Q: The target is spore coat protein I from Clostridium botulinum CFSAN001627: MDNNDIWVIDFDKCKYDYCALDISYCLRRLLRRDGTKWNVELTINFLNQYEKYNTLTIDDYKYILSYLAFPQKYWKISRDYYANISKCNKKAFMSLIEKAVVQHEDQLTFARKFTEYIEFKFGVKL

The starting binder is a nanobody: EVQLVESGGGLVEAGGSLRLSCVASGLTRRVQGAAWFRQVPGQEREFVSHIFWRYGSIYYADSVKGRFTISRDNAKNAMYLQMNELKPDDTAVYYCAAMAVDEDDDGSVGFEKFWGQGTQVTVSS

Co-folded model of the target and the binder:
Amino acid sequence: MDNNDIWVIDFDKCKYDYCALDISYCLRRLLRRDGTKWNVELTINFLNQYEKYNTLTIDDYKYILSYLAFPQKYWKISRDYYANISKCNKKAFMSLIEKAVVQHEDQLTFARKFTEYIEFKFGVKL
Amino acid sequence: EVQLVESGGGLVEAGGSLRLSCVASGLTRRVQGAAWFRQVPGQEREFVSHIFWRYGSIYYADSVKGRFTISRDNAKNAMYLQMNELKPDDTAVYYCAAMAVDEDDDGSVGFEKFWGQGTQVTVSS
């Protein structure tokens, strides 16, 4: 259920217990693509298209938010650097960190905005 | 900068109907969504329904689904809540909320919420 399988997932299957996870995989891959910059409107539009045919609960939204807000890329770069410190080009590493910092800031901005949307949609405070 | 005025509340017998209105004024071109909430004294504000026309989204709390209908009139900057088959449990102050949306140069959006003053709905048995 990773990588290429996400692109062929039948939305009808998202009704069955695994829906929020499958949606989260699709959205994370979309939001990490060059040019998207973690644009929250992509996530909102995706979920509203899905919701034309399927119901998503507030718990589904909380799961999706938590999954997408997790700073996986930043941790992966840090882990890989320390695992290979003797082999790393420090200038190349600093370039990767600078790119990851920008992407992390976009991800944090996305999380805040998506939270505001969920709070309005369901009338809650998260 | 966006002001909301609710109207249409009142006293109605159980099984009856009321139509609430929420009229927006000020910088209303940013307003892309609206919602109704209700509150009973001593309780937290409860979500009732939203319409988010920017995204084509309409949603109802389970307690009102099938009895209440949210709609809007873009020309009048107004949102409505048609309440049918009213029950004593629907008694509350009803608040309108609006969601303003600002689009950044890169197509990303920001959100800001505005609240009305509320209108009383009382359903007698």

How does it sit?

A: Every structure and effect here is predicted, and none rests on measured binding. The nanobody lies against a mostly helical surface, with CDR3 by the target's N39, E41 and K113, CDR2 by its I44, Y117, F120 and K121, and the framework by its F122 and G123. Numbering is sequential along each chain. Mutations are always in the binder, and the residues they touch are the target's.

Q: Take F52L/Y59F/D106E/F111Y. F52 rests on Y117 and F120, Y59 on F122, and F111 on I44, K113 and Y117, while D106 grazes N39. Which way would binding move?

A: Sharply downward, most likely. No reliable pose emerges, and the mutations cannot be judged separately.

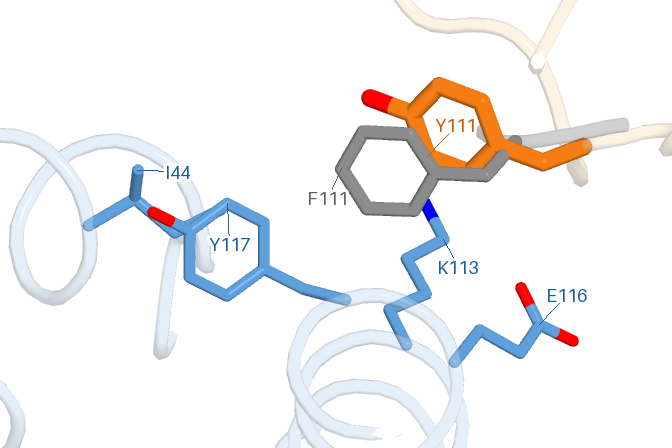
F111Y overlaid on the earlier pose near I44, K113 and Y117, with the old side chain gray, the new orange and target residues blue. Each close-up shows one of several predicted models, with close polar atoms joined by dashes; only those that persist from model to model count as bonds in the text.

Q: In Y59F/A97H/D104E/G107D, Y59 touches F122, A97 and D104 skim F120 and K113, and G107's backbone hydrogen-bonds to N39. Does it help or hurt?

A: It is predicted to hurt, and the placement becomes uncertain. Replacing small alanine and flexible glycine may strain CDR3.

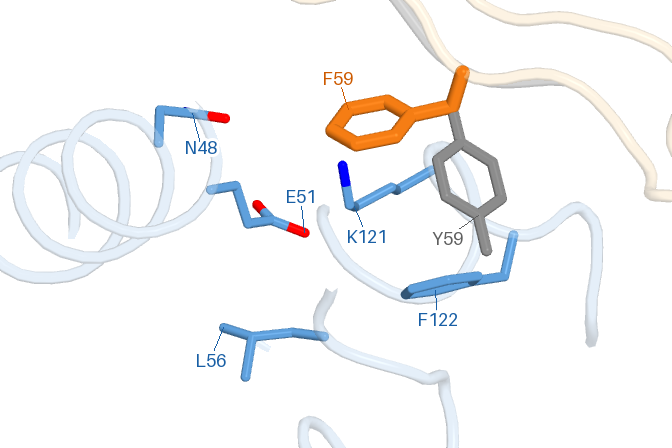
Y59F overlaid on the earlier pose near K121 and F122.

Q: Q32 has no lasting contact, V109 touches E41 and hydrogen-bonds through its backbone to target K113, and the binder's own K113 lies on F120. Does Q32L/V109P/K113T damage binding?

A: It does; predicted binding suffers badly. Without a dependable pose, the cause stays open.

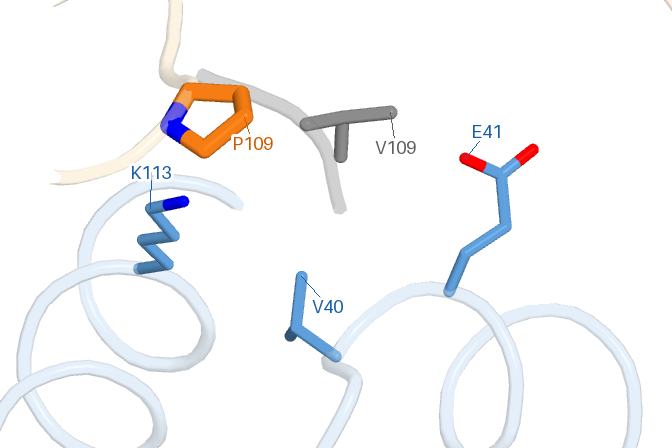
V109P overlaid on the earlier pose near target V40, E41 and K113.

Q: Y59 leans on F122, and S108 hydrogen-bonds to target K113. Where would Y59R/S108F send binding?

A: Probably far down, with no trustworthy pose. Phenylalanine cannot make serine's hydrogen bond, and arginine brings charge to an aromatic contact; either could matter.

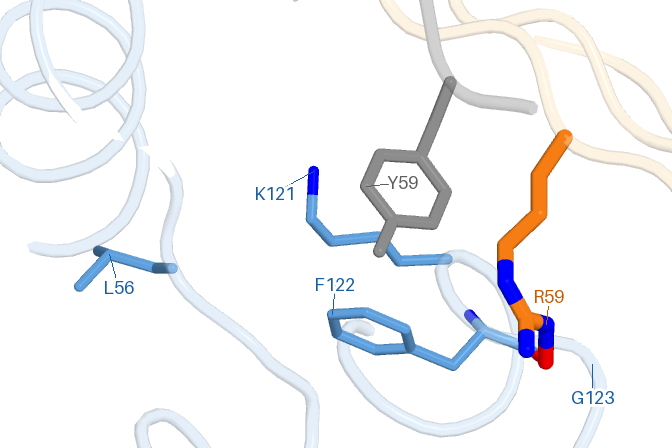
Y59R near L56, K121 and F122.

Q: F52 in CDR2 covers Y117 and F120, and M99 in CDR3 also meets F120. Is F52N/M99L a help or a hindrance?

A: A large predicted help, making this candidate the current lead. N52 meets N48, while L99 takes on both Y117 and F120. Binder R30 replaces R54 as the salt-bridge partner of E41, and binder H50 swaps its K121 hydrogen bond for contact with F120. Leucine may suit the aromatic patch and asparagine its polar edge, but neither is tested alone.

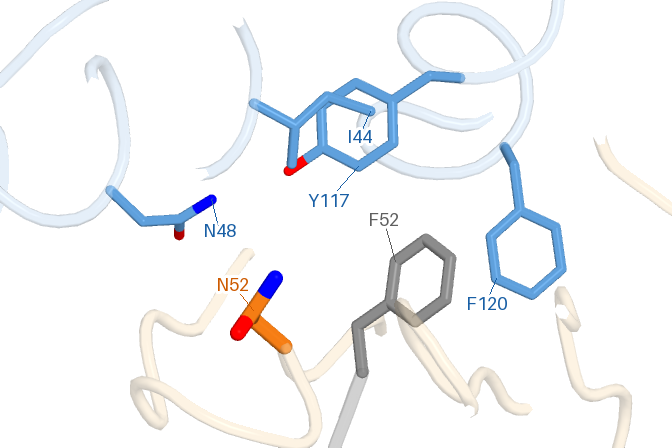
F52N near I44, N48, Y117 and F120.

Q: In the current lead, G33 in CDR1 hardly reaches F120, and V109 sits on V40. Would G33L/V109P weaken binding?

A: No; predicted binding holds steady, and the lead stays. L33 reaches Y117, F120 and K121. P109 spans N39, V40 and E41, with a backbone hydrogen bond to target K113. Losses elsewhere, including binder N52's contact with N48, may offset these gains.

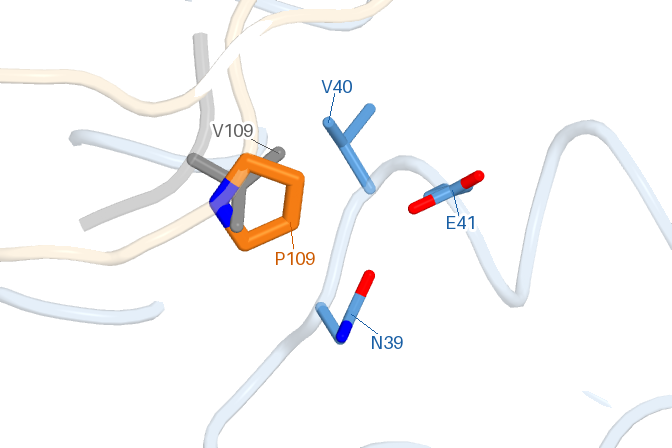
V109P near N39, V40 and E41.

Q: Consider G33L/V109P/G110D, the same pair plus a glycine that brushes target K113. Which direction now?

A: Probably nowhere, so nothing is kept. D110 forms a salt bridge with R112 but sits near negatively charged E116, so attraction and repulsion may cancel.

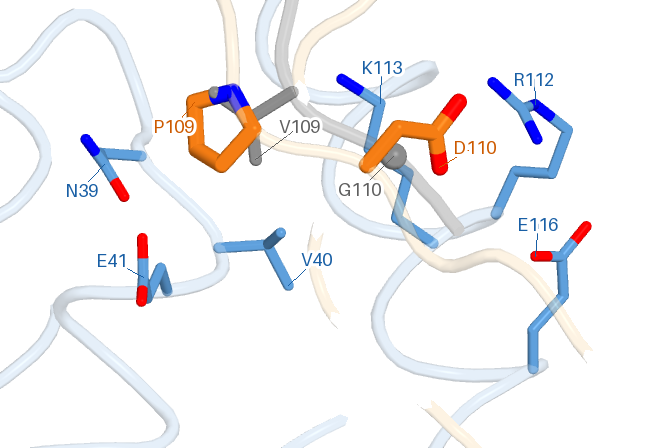
V109P/G110D near target V40, R112, K113 and E116.

Q: Y55 lies along N45, N48 and Q49, and F111 against V40, I44 and target K113. Does Y55R/F111L help or hurt?

A: It hurts greatly in the prediction, leaving no settled pose. Both positions lose an aromatic ring, and either loss might be responsible.

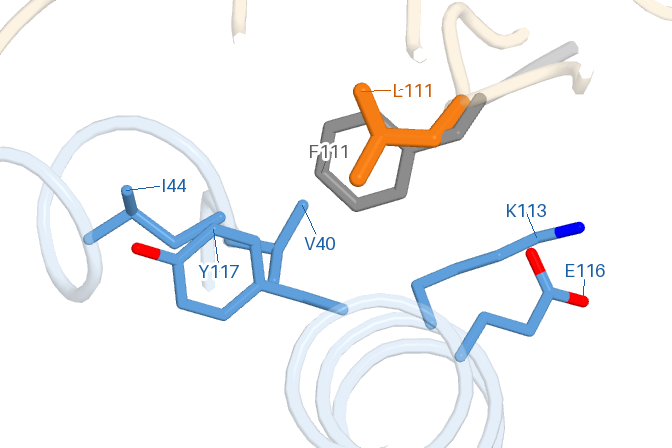
F111L overlaid on the earlier pose near V40, I44 and Y117.

Q: A34 grazes F120, S57 hydrogen-bonds to N48 and K121, and V109 and F111 share V40. Is A34M/S57N/V109P/F111V damaging?

A: Severely, by prediction, and the pose is unreliable. Valine may be too short to span the surface that F111 covers.

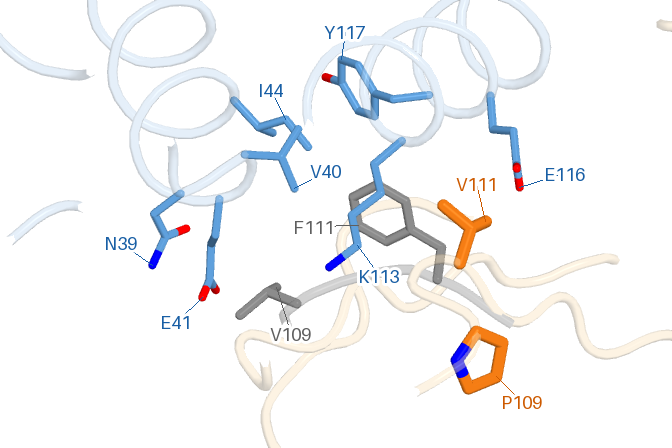
F111V/V109P near N39, V40, I44 and Y117.

Q: R30 forms a salt bridge with E41, A34 skims F120, and F111 covers V40, I44 and target K113. Where would R30T/A34Q/F111G take binding?

A: Steeply downward, most likely, without a credible pose. Removing both a charge pair and a large hydrophobic side chain could explain that.

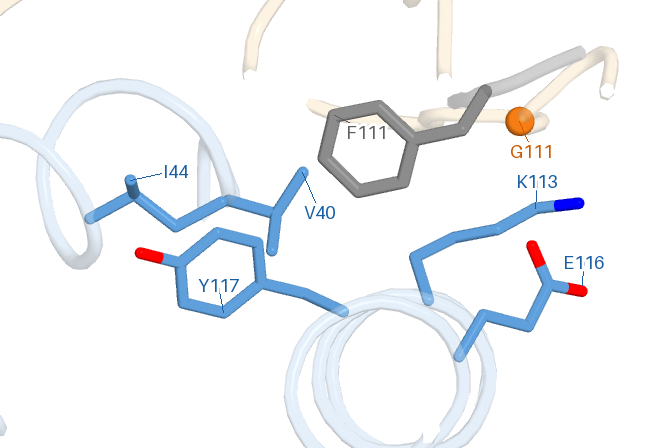
F111G overlaid on the earlier pose near V40, I44 and Y117.

Q: Q32 now hydrogen-bonds to E41 and touches I44, Y55 lines N45, N48 and Q49, and S57 hydrogen-bonds to N48 and K121. Does Q32L/Y55T/S57N help or hurt?

A: It is predicted to help, and becomes the current lead. L32 lies on I44 and Y117, T55 keeps N48, and N57 just reaches E51. Binder R54 gains a hydrogen bond to N45, and F111 gains Y117. Better hydrophobic cover of Y117 may contribute, though the three mutations share the credit.

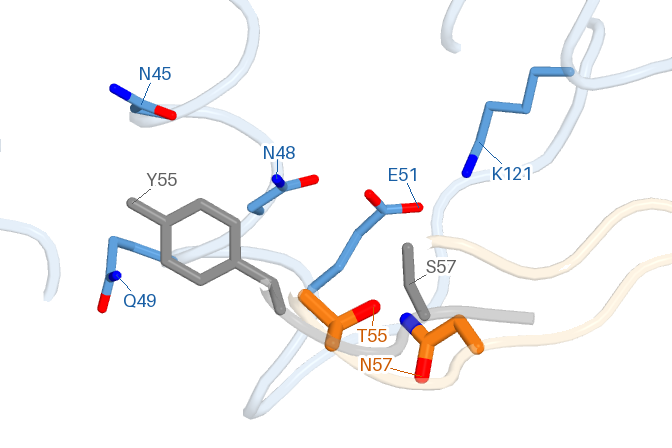
Y55T/S57N near N45, N48, Q49, E51 and K121.

Q: Here A34 brushes F120, V109 touches N39, and F111 spans V40, I44, Y117 and target K113. Does A34L/V109P/F111V harm binding?

A: It does; predicted binding falls a long way, with no firm pose. Shrinking F111 is again a suspect, as is crowding at position 34.

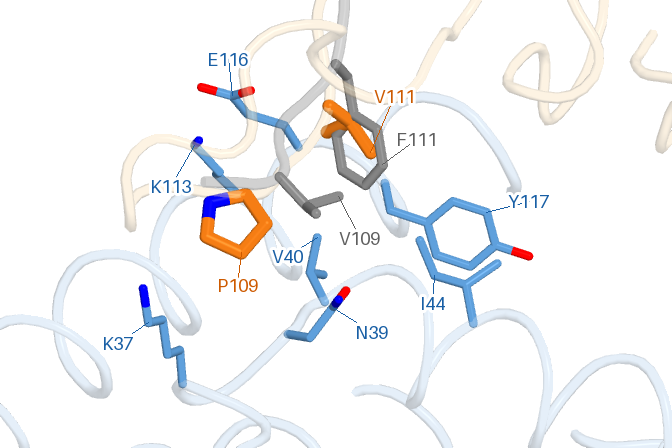
F111V/V109P near K37, N39, V40, I44 and Y117.

Q: What about V109P/F111V alone, replacing those same N39 and hydrophobic contacts? Up or down?

A: Far down, most likely, and the placement remains unresolved. The drop needs no mutation at position 34. Since the previous lead tolerates proline alongside G33L, losing F111's ring is the likelier cause.

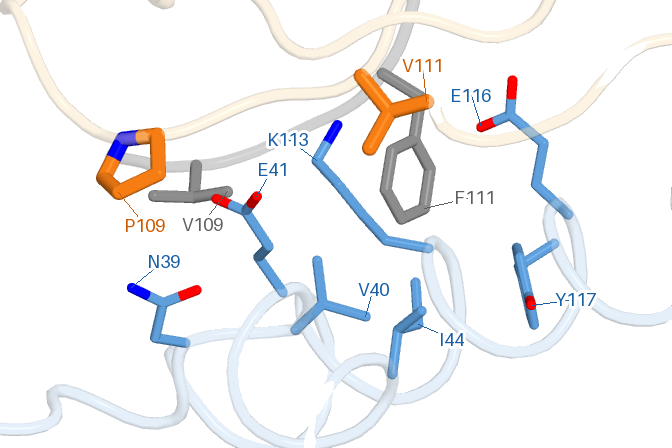
F111V/V109P overlaid on the earlier pose near V40, I44 and Y117.

Q: L32 sits on I44 and Y117, and V109 on N39. Does L32F/V109S help or hurt?

A: It is expected to hurt considerably. F32 trades Y117 for E41, S109 keeps N39, and binder F111 shifts from I44 to E116. The bulkier ring may disturb the hydrophobic cluster, though serine's part is not separated.

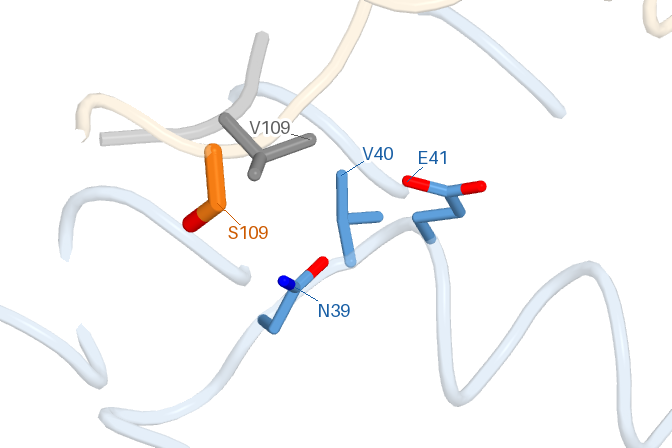
V109S near N39, V40 and E41.

Q: G33 skims F120, and V101 in CDR3 touches E41. Does G33L/V101L cost any binding?

A: It doesn't; predicted binding is stable, and the lead is unchanged. L101 keeps E41, and L33 again reaches Y117, F120 and K121, while binder H50 exchanges F120 for a hydrogen bond to K121's backbone. Extra contact need not bring a gain.

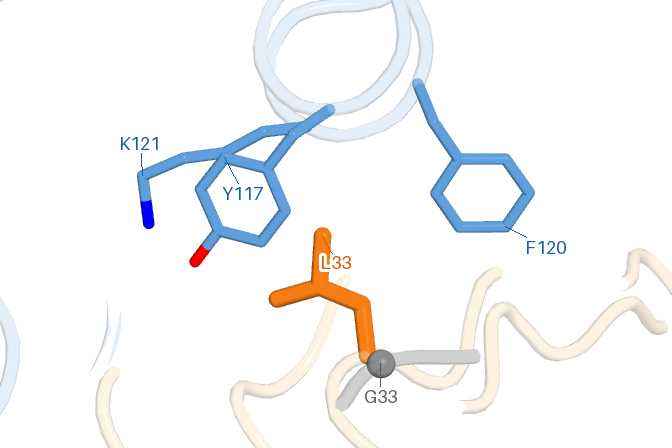
G33L near Y117, F120 and K121.

Q: V101 meets E41, G110 grazes target K113, F111 covers the patch around I44, and binder K113 rests on F120. Which way would V101L/G110D/F111V/K113T move binding?

A: Strongly downward, most likely, with no dependable pose. V101L and G110D each appear in neutral candidates, which points toward F111V, K113T or both.

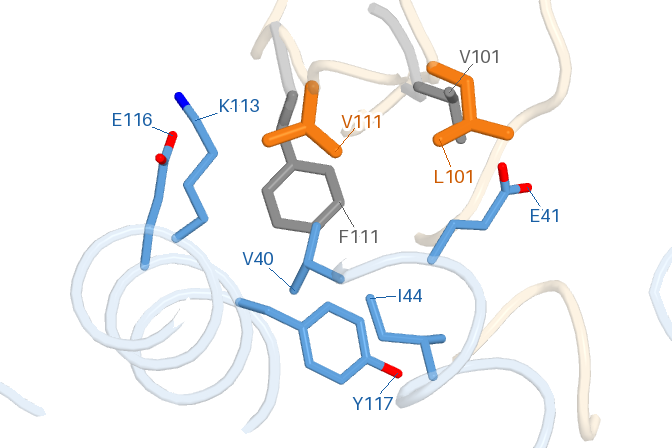
F111V/V101L overlaid on the earlier pose near V40, E41, I44 and Y117.

Q: R30 pairs with E41, L99 covers Y117 and F120, and V109 meets N39. Does R30P/L99V/V109I help or hurt?

A: The prediction is that it hurts badly, and the pose is uncertain. Proline removes the charge pair, and valine may fall short of the aromatic rings.

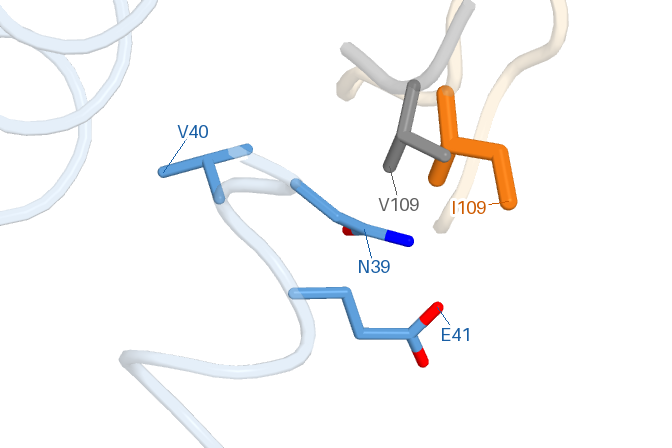
V109I overlaid on the earlier pose near N39, V40 and E41.

Q: R29 and I58 have no lasting contacts, G33 brushes F120, and V109 touches N39. Does R29S/G33L/I58T/V109P damage binding?

A: It doesn't; predicted binding improves, and this becomes the current lead. L33 covers Y117, F120 and K121, and P109 covers N39, V40 and E41. Target K113 gains hydrogen bonds from P109's backbone and binder S108, plus a salt bridge with binder D104. S29 and T58 make no steady contact, and G33L/V109P is neutral on an earlier lead, so contacts alone don't explain the gain.

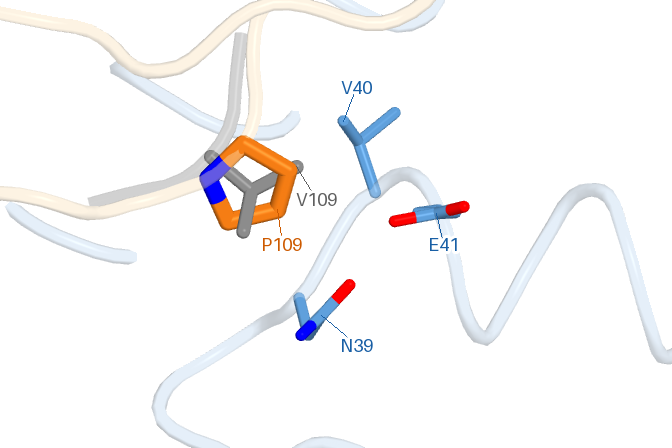
V109P near N39, V40 and E41.

Q: Which design is best overall?

A: That one, with a confidently modelled interface and far better predicted binding than the start. It carries F52N/M99L, Q32L/Y55T/S57N and R29S/G33L/I58T/V109P.

Its sequence is: EVQLVESGGGLVEAGGSLRLSCVASGLTSRVLLAAWFRQVPGQEREFVSHINWRTGNTYYADSVKGRFTISRDNAKNAMYLQMNELKPDDTAVYYCAALAVDEDDDGSPGFEKFWGQGTQVTVSS

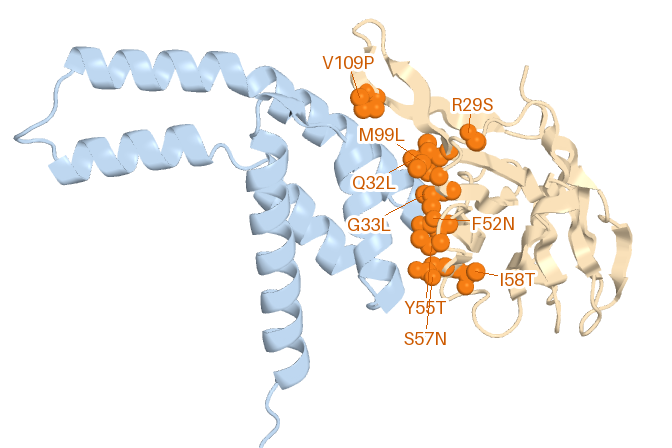
The final complex, with the target pale blue, the binder pale orange and side chains that differ from the start as orange spheres.

Q: What does this target want from a binder?

A: The predictions favor hydrophobic cover of the target's V40, I44, Y117 and F120, supplied by binder F111 and leucines at 32, 33 and 99, with binder F47 and Y59 on the target's F122. Around that core they favor complementary polar groups: binder R30 and R54 against target E41, D104 and S108 against target K113, and the small polar N52 and T55 against target N48. Proline fits binder position 109, though its benefit is never isolated.

Above all, they argue against shrinking binder F111, and every candidate replacing it fares far worse. More tentatively, since the mutations come in groups, they disfavor removing binder R30 or K113, enlarging A34 or L32, shortening L99 and replacing Y59.